A binder for this site on a LuxR family transcriptional regulator has to handle oil and charge side by side. A helix presents isoleucines and a phenylalanine, while the neighboring loops carry acidic and polar groups that are costly to bury without a partner.

Target sequence: MTLRILIVEDEIIIARFIEQQLKTNFSCTTQIALSAKEAQVAMENFQPHLLLCDIHLEEELTGITLVTELRQQYYFEVIYITSYQSRPIIEKASATNPANYLIKPIDEAQLYAGIQLVLPKIQNQPQSGKKPEAPDALLNETELRILQLIREQKTTKEIAADLHLSPYTIKNHRHKICRKLELKDENNALLRWALENNYPAGN

Starting minibinder, 71 residues: GPTPGQQREIDRYAAEIERRLRRVVAEAPGGEKPRTARKAEMILLILRQLTPVGPPAEMIELLRLVLRRFQ

Folding the sequences together gives this model.
């Protein structure tokens, strides 16, 4: 498996150094984003497994804001490679759950070590690409209410009584919910999904 | 590799970046280096290791851009 690594760094000399070290020492493909905007585009078009991201991208803390926003939409690992060394900034970066934090200046050995220690976890269960939409973006208000009642382990008849609908109507809604969530149309699939997943209530 | 003229130009810009970096670090309040100083430090580290990062003419242009940030 060949890792896709995105280098998010606004100094092209530094970005090329990182890219050269990656290509020399690892089996990977690379792309450089010189701005947060370019990084956003690359998330769609390149779908990286790993971001090597500076915190300062033209403006203060832009890298932390970028990663925070991307975490809402994409699966990826991140290593910060940055000039910031103060504890308050490291704590802010830690909230984004990075795999590592490397403080510039770094040489070839420091870069190798910082990536190599993370690499086995990424290669064992590689994740990339866009996250599935949350249930509240896919399901209407009635469907969310039915899902909540299923989580409460109510039967189709009980749900129908609670919502003042026919059991047939509830069965049809359950089929639509399964289809929208890409589940097999089986009695237990929707219950298991509802119990295993956290989602906001419909009200 | 760079021509002797290109190498002299790289060396000149690197020396000027290093000189301005030392001034900025010496004048930094509270001992924390400015962000531009830390990026310039990494560029100088890269250059000292003689690691190729691109064509010499392009490197010279990028070094000019780095130097402007210390004006």
């Amino acid at each position: 498996m060949t890792l896709r690594i995105l280098i998010v760094e606004d100094e092209i000399i530094i970005a090329r150094f990182i890219e050269q070290q990656l290509k020399t020492n690892f089996s990977c493909t690379t792309q450089i984003a010189l701005s947060a905007k370019e990084a956003q585009v690359a998330m769609e078009n390149f779908q990286p497994h790993l971001l090597l991201c500076d915190i300062h991208l033209e403006e203060e803390l832009t890298g932390i804001t970028l990663v925070t926003e991307l975490r809402q939409q994409y699966y990826f690992e991140v290593i910060y490679i940055t000039s910031y060394q103060s504890r308050p900034i490291i704590e802010k970066a830690s909230a984004t759950n990075p795999a590592n934090y490397l403080i510039k200046p770094i040489d070839e050995a420091q870069l190798y070590a910082g990536i190599q220690l993370v690499l086995p976890k990424i290669q064992n269960q590689p994740q990339s690409g866009k996250k599935p939409e949350a249930p509240d973006a896919l399901l209407n208000e009635t469907e969310l209410r039915i899902l909540q009642l299923i989580r409460e382990q109510k039967t189709t008849k009980e749900i129908a009584a609670d919502l003042h609908l026919s059991p047939y109507t509830i069965k049809n809604h359950r089929h639509k919910i399964c289809r929208k969530l890409e589940l097999k149309d089986e009695n237990n699939a929707l219950l298991r999904w509802a119990l295993e997943n956290n989602y906001p209530a419909g009200n | 590799g760079p021509t002797p003229g290109q190498q002299r130009e790289i060396d000149r810009y690197a020396a000027e970046i290093e000189r301005r970096l030392r001034r900025v670090v010496a004048e930094a309040p509270g001992g924390e280096k400015p962000r531009t100083a830390r990026k310039a430090e990494m560029i100088l580290l890269i250059l000292r290791q003689l690691t190729p990062v691109g064509p010499p003419a392009e490197m010279i242009e990028l070094l000019r851009l780095v130097l402007r940030r210390f004006q």

All structures and binding outcomes here are computed, with nothing measured in the lab. Each design swaps binder residues in the working design, the highest-ranked version so far.

## Design 1: M42->L

M42, on the binder's second helix, nestles among target I14, F17, K104, P105 and I106. With leucine there, the design ranks lower. No reliable bound structure emerges, but branched leucine may fit less well than flexible methionine.

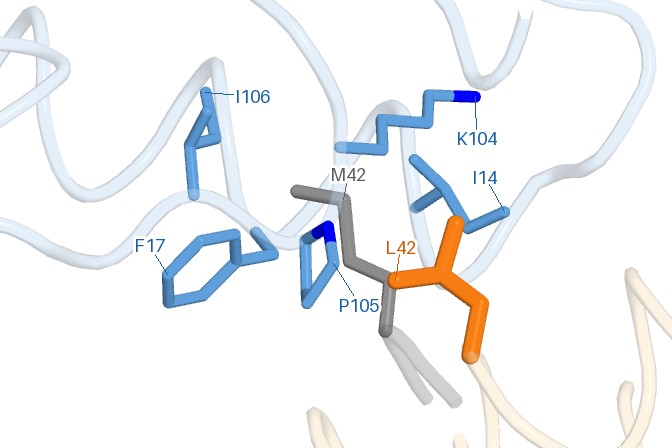
M42->L near target I14, F17 and I106, with the old side chain gray, the new one orange and target residues blue. Each close-up shows one of several predicted models, with close polar atoms joined by dashes; the text counts only contacts that most of the models share.

## Design 2: R38->T

One turn earlier, R38 touches target S83 and hydrogen-bonds to Q85. Threonine makes a poorer predicted binder. Its placement is uncertain, though it is plausibly too short to reach that loop.

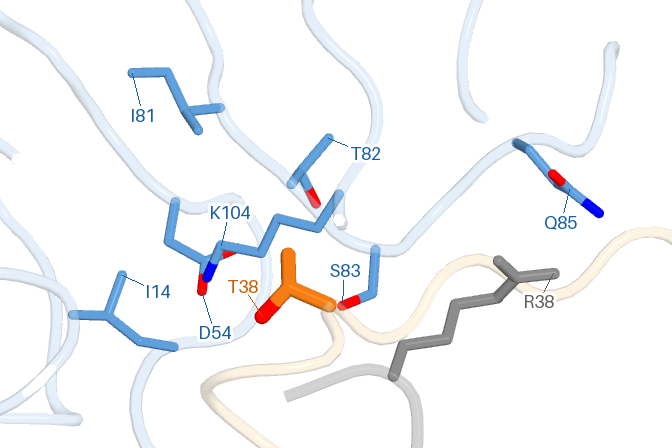
R38->T overlaid on the earlier pose, near target S83 and Q85.

## Design 3: K39->Y and I46->S

Both swaps are on helix 2. K39 forms salt bridges with target E9, D10 and D54, close to the like-charged K104, while I46 lies against target I13, I14 and F17. The pair ranks far higher and becomes the working design.

Tyrosine hydrogen-bonds to target E11 and touches I14, and serine keeps isoleucine's neighbors. The smaller residue may let the helix seat more comfortably, but the two effects cannot be separated here.

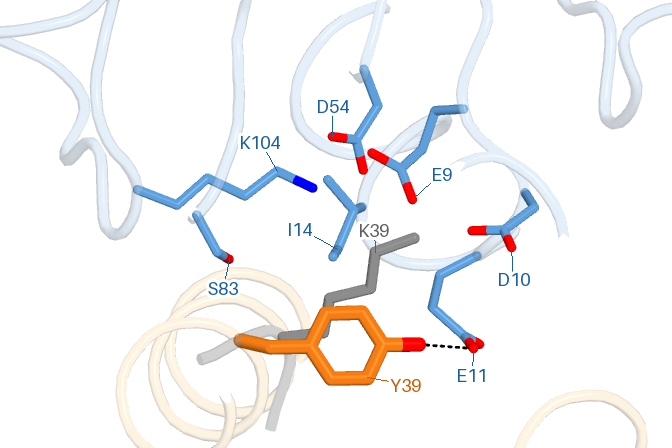
K39->Y among target E9, D10, E11 and I14.

## Design 4: Y39->W, L50->A and L62->F

Y39 bonds to target E11, L50 covers target I13, R16, F17 and Q20, and helix 3's L62 meets target I12 and I13. This is a far poorer predicted binder, with no dependable pose. The larger rings may crowd the interface, or alanine may leave a gap.

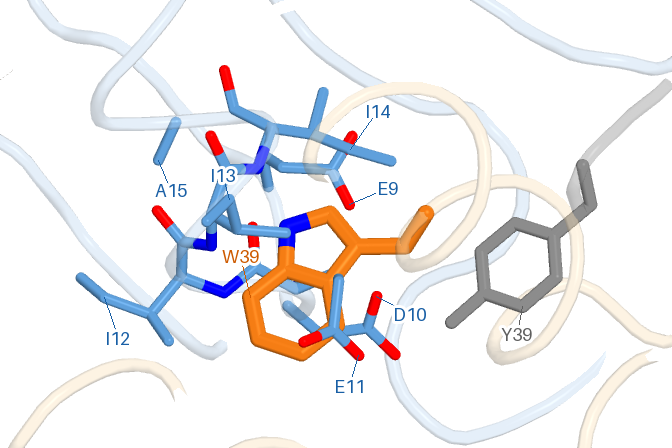
Y39->W overlaid on the earlier pose, near target E11 and I14.

## Design 5: V66->Y

On helix 3, V66 rests against target I13. The tyrosine version ranks far lower. It keeps that contact and adds a hydrogen bond to target E11, but binder Y39 loses target I14, suggesting that the ring disturbs nearby packing.

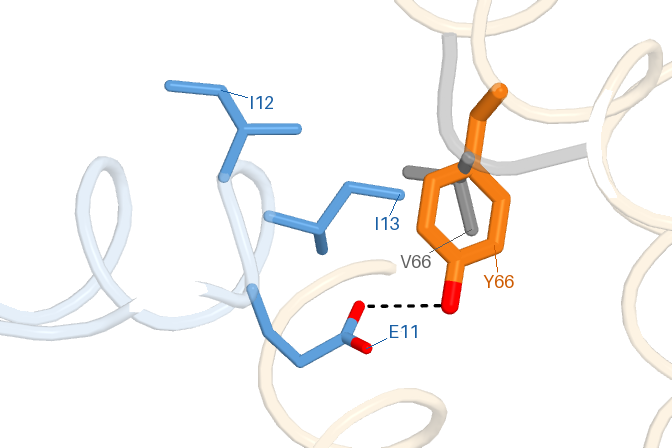
V66->Y beside target E11, I12 and I13.

## Design 6: R35->N, R38->H and Y39->H

Along helix 2, R35 touches target S83 and Y84, R38 hydrogen-bonds to target Q85 and the S83 backbone, and Y39 bonds to target E11. The result is a far poorer predicted binder. It cannot be placed confidently, and the shorter side chains may no longer reach the target loops.

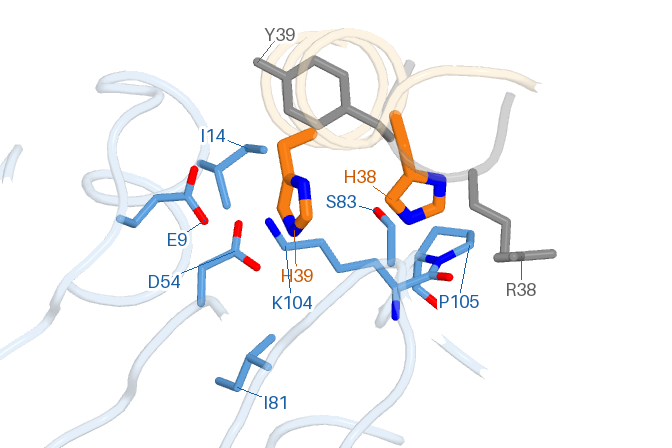
R38->H and Y39->H overlaid on the earlier pose, near target I14, S83 and K104.

## Design 7: R35->I, R38->M and L47->R

Both arginines lie against the target's S83 loop, while L47 only grazes target I13. These swaps rank far lower and leave the pose unresolved. Methionine cannot reproduce arginine's hydrogen bonds, and a charge at 47 may sit badly beside an oily surface.

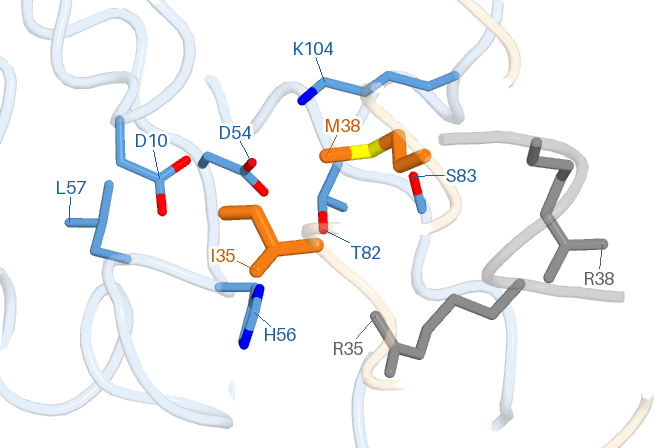
R38->M and R35->I overlaid on the earlier pose, near target H56, S83 and K104.

## Design 8: S46->L

S46 sits against target I13, I14 and F17. Leucine alone makes a far poorer predicted binder. There is no trustworthy structure to inspect, but together with design 3, this suggests that small size matters more here than matching oily neighbors.

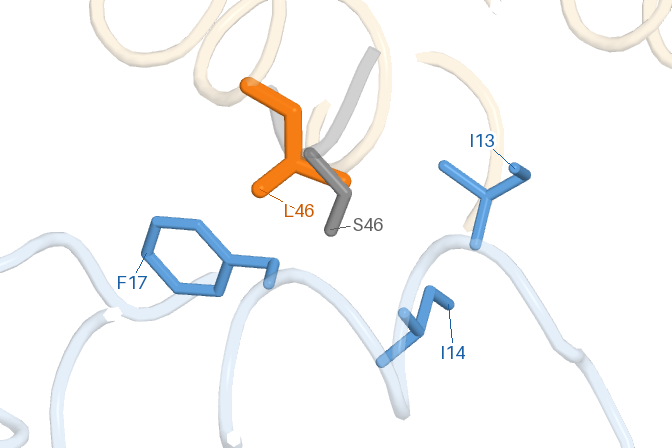
S46->L beside target I13, I14 and F17.

## Design 9: M42->W

M42 spans from target I14 and F17 to the K104–I106 loop. With tryptophan, the design ranks far lower. The ring reaches target I18 and I81 but gives up F17, and binder R38 loses target K104 and P105. Its bulk probably displaces its neighbors.

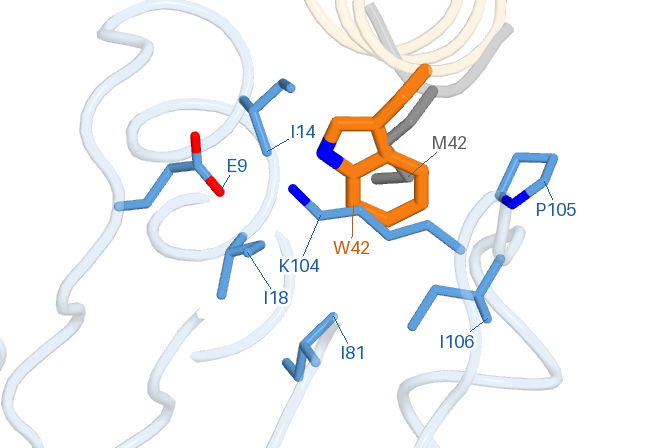
M42->W among target I14, I18, I81 and K104.

## Design 10: G54->L

G54, in the loop between binder helices 2 and 3, has no lasting target contact. Leucine gives a better predicted binder and is carried forward. It only brushes target R16, while binder V53 gains target Q20 and R38 loses its bond to target Q85. These contacts do not clearly explain the gain.

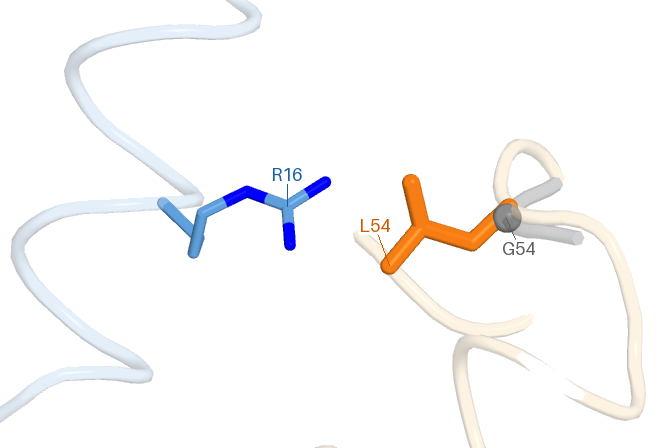
G54->L beside target R16.

## Design 11: M42->Y and Q49->V

M42 occupies its pocket beside target F17, which Q49 also touches from farther along helix 2. The combination ranks far lower. Both replacements keep their partners, but binder Y39 loses target I14 and binder L45 loses target F17. A ring at 42 is the likelier culprit, given design 9.

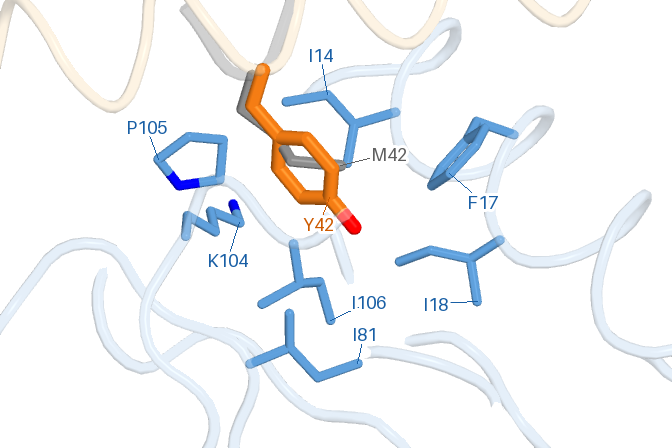
M42->Y among target I14, F17 and I106.

## Design 12: Y39->H and S46->L

Y39 engages target E11 and I14, and S46 meets target I13 and F17. Swapping both yields a far poorer predicted binder whose position is uncertain. Leucine at 46 is damaging by itself, so this says little about histidine.

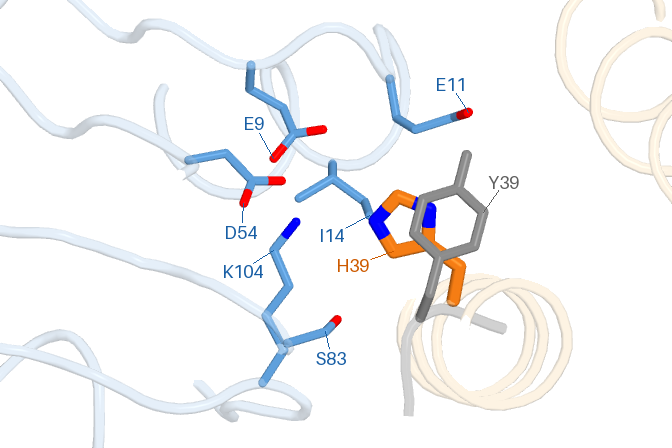
Y39->H near target E11 and I14.

## Design 13: Y39->K, Q49->V and F70->Y

Y39 bonds to target E11, Q49 touches target F17, and F70, in the binder's tail, has no consistent target partner. This version ranks higher and becomes the working design.

The restored lysine forms salt bridges with target D10 and E11, valine meets target F17 and E108, and Y70 hydrogen-bonds to target E11. Better pairing with the acidic loop may explain the gain, though no swap is isolated. Tyrosine at 39 is evidently dispensable in this setting.

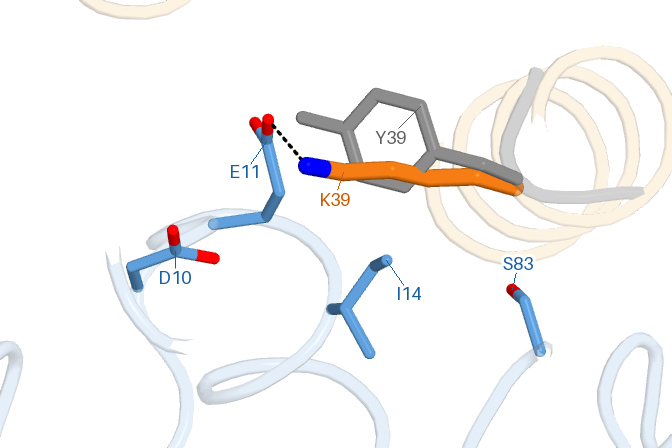
Y39->K beside target D10 and E11.

## Design 14: L47->I

On helix 2, L47 leans on target I13. Isoleucine ranks about the same, so leucine stays. The contact persists and binder L50 also reaches target I13, suggesting that either oily shape fits.

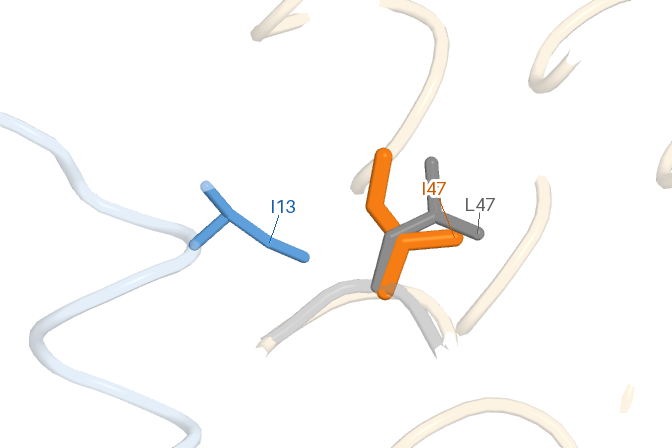
L47->I beside target I13.

## Design 15: E41->M and V49->S

On the same helix, E41 touches target P105, and V49 touches target F17 and E108. Predicted binding is essentially unchanged, and neither swap is kept. Methionine still meets target P105, while serine retains target F17 and hydrogen-bonds to E108. Both positions appear tolerant, although opposing effects could cancel.

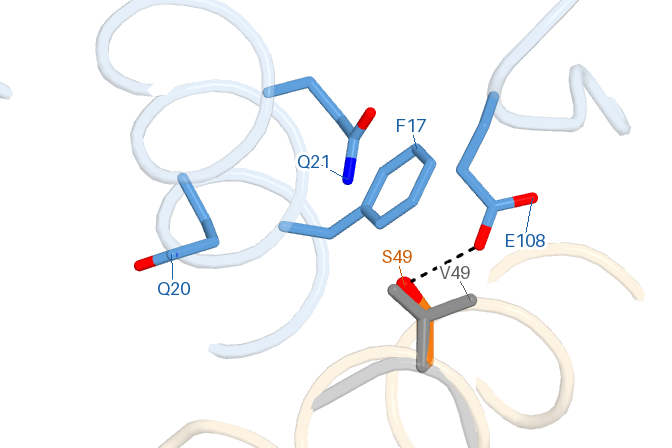
V49->S near target F17 and E108.

## Design 16: R35->F

R35 lies along target S83 and Y84. Phenylalanine ranks about level and is not adopted. It keeps both contacts and adds target H56, so this position probably contributes through packing more than charge.

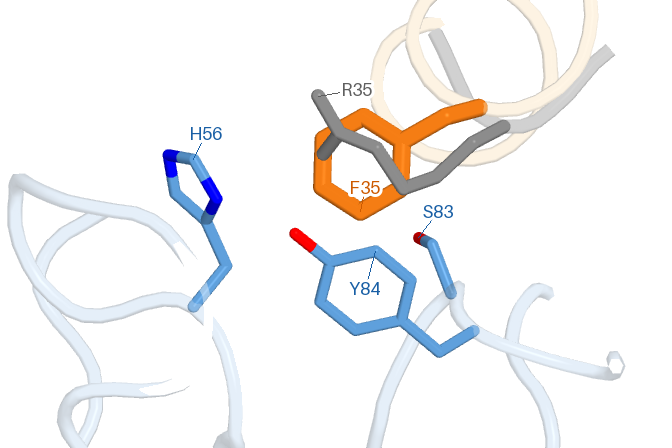
R35->F beside target H56, S83 and Y84.

## Design 17: R38->N and L50->Y

R38 bonds to the target's S83 backbone and lies across Q85, K104 and P105, while L50 covers target R16, F17 and Q20. The design is a far poorer predicted binder.

Asparagine keeps the backbone bond and bonds to target Q85, but misses P105. Tyrosine adds target I13, while binder E58 loses its salt bridge to target R16. Lost reach at 38 or crowding at 50 could be responsible.

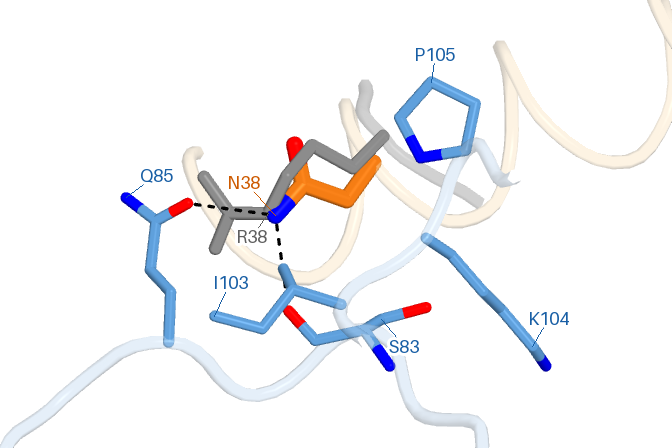
R38->N near target S83, Q85 and K104.

## Design 18: R35->A, K39->R and S46->L

R35 touches target S83 and Y84, K39 pairs with target D10 and E11, and S46 faces target I13 and F17. Together the swaps rank far lower.

Alanine keeps its neighbors, and arginine pairs with target E9, D10 and D54 but approaches the positive K104. Leucine adds target I14, while binder V49 loses target F17 and E108. Bulk at 46 may be propping the helix away, though the other swaps could contribute.

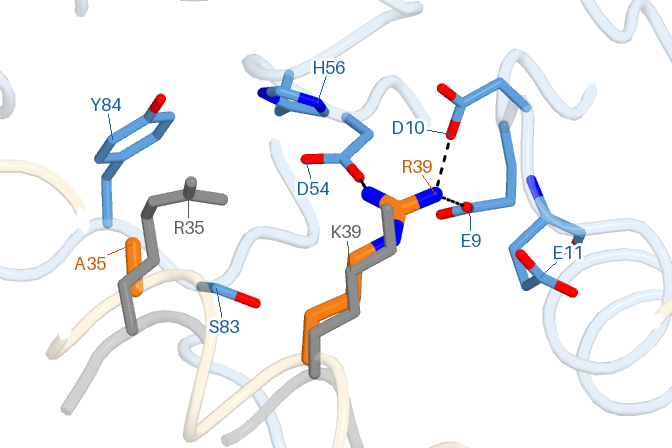
K39->R and R35->A near target E9, D10, D54 and S83.

## What this target wants

Design 13 is the best overall and a far better predicted binder than the start. It carries I46->S, Q49->V, G54->L and F70->Y.

Final sequence: GPTPGQQREIDRYAAEIERRLRRVVAEAPGGEKPRTARKAEMILLSLRVLTPVLPPAEMIELLRLVLRRYQ

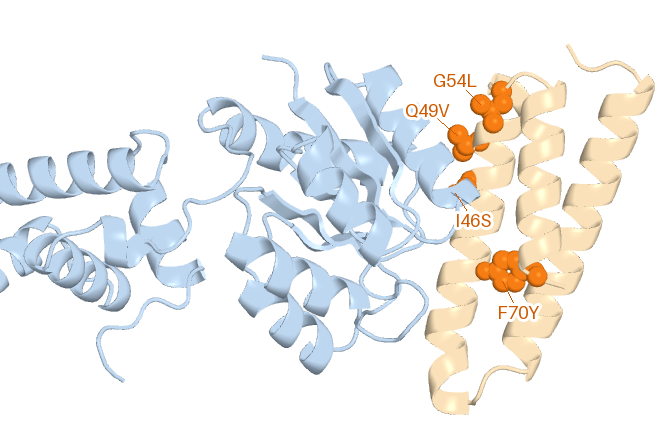
The final complex, with the target pale blue, the binder pale orange and side chains that differ from the start as orange spheres.

Helix 2 carries most of the interface. Against the target's oily I13, I14 and F17, the predictions favor flexible methionine at binder position 42 and small serine at 46, supported by aliphatic residues at 43, 50, 62 and 66. Leucine is also preferred to glycine at 54, for unclear reasons.

Around that core, the favored design reaches the target's S83 loop with a long arginine at 38, meets the target's acidic D10–E11 loop with K39, R69 and Y70, and pairs E58 with target R16. Binder positions 35, 41, 47 and 49 appear more forgiving.

The predictions argue against leucine at 46, leucine or rings at 42, tyrosine at 66 and shorter side chains at 38. An added contact seems to be worth little here if it unsettles the packing around it.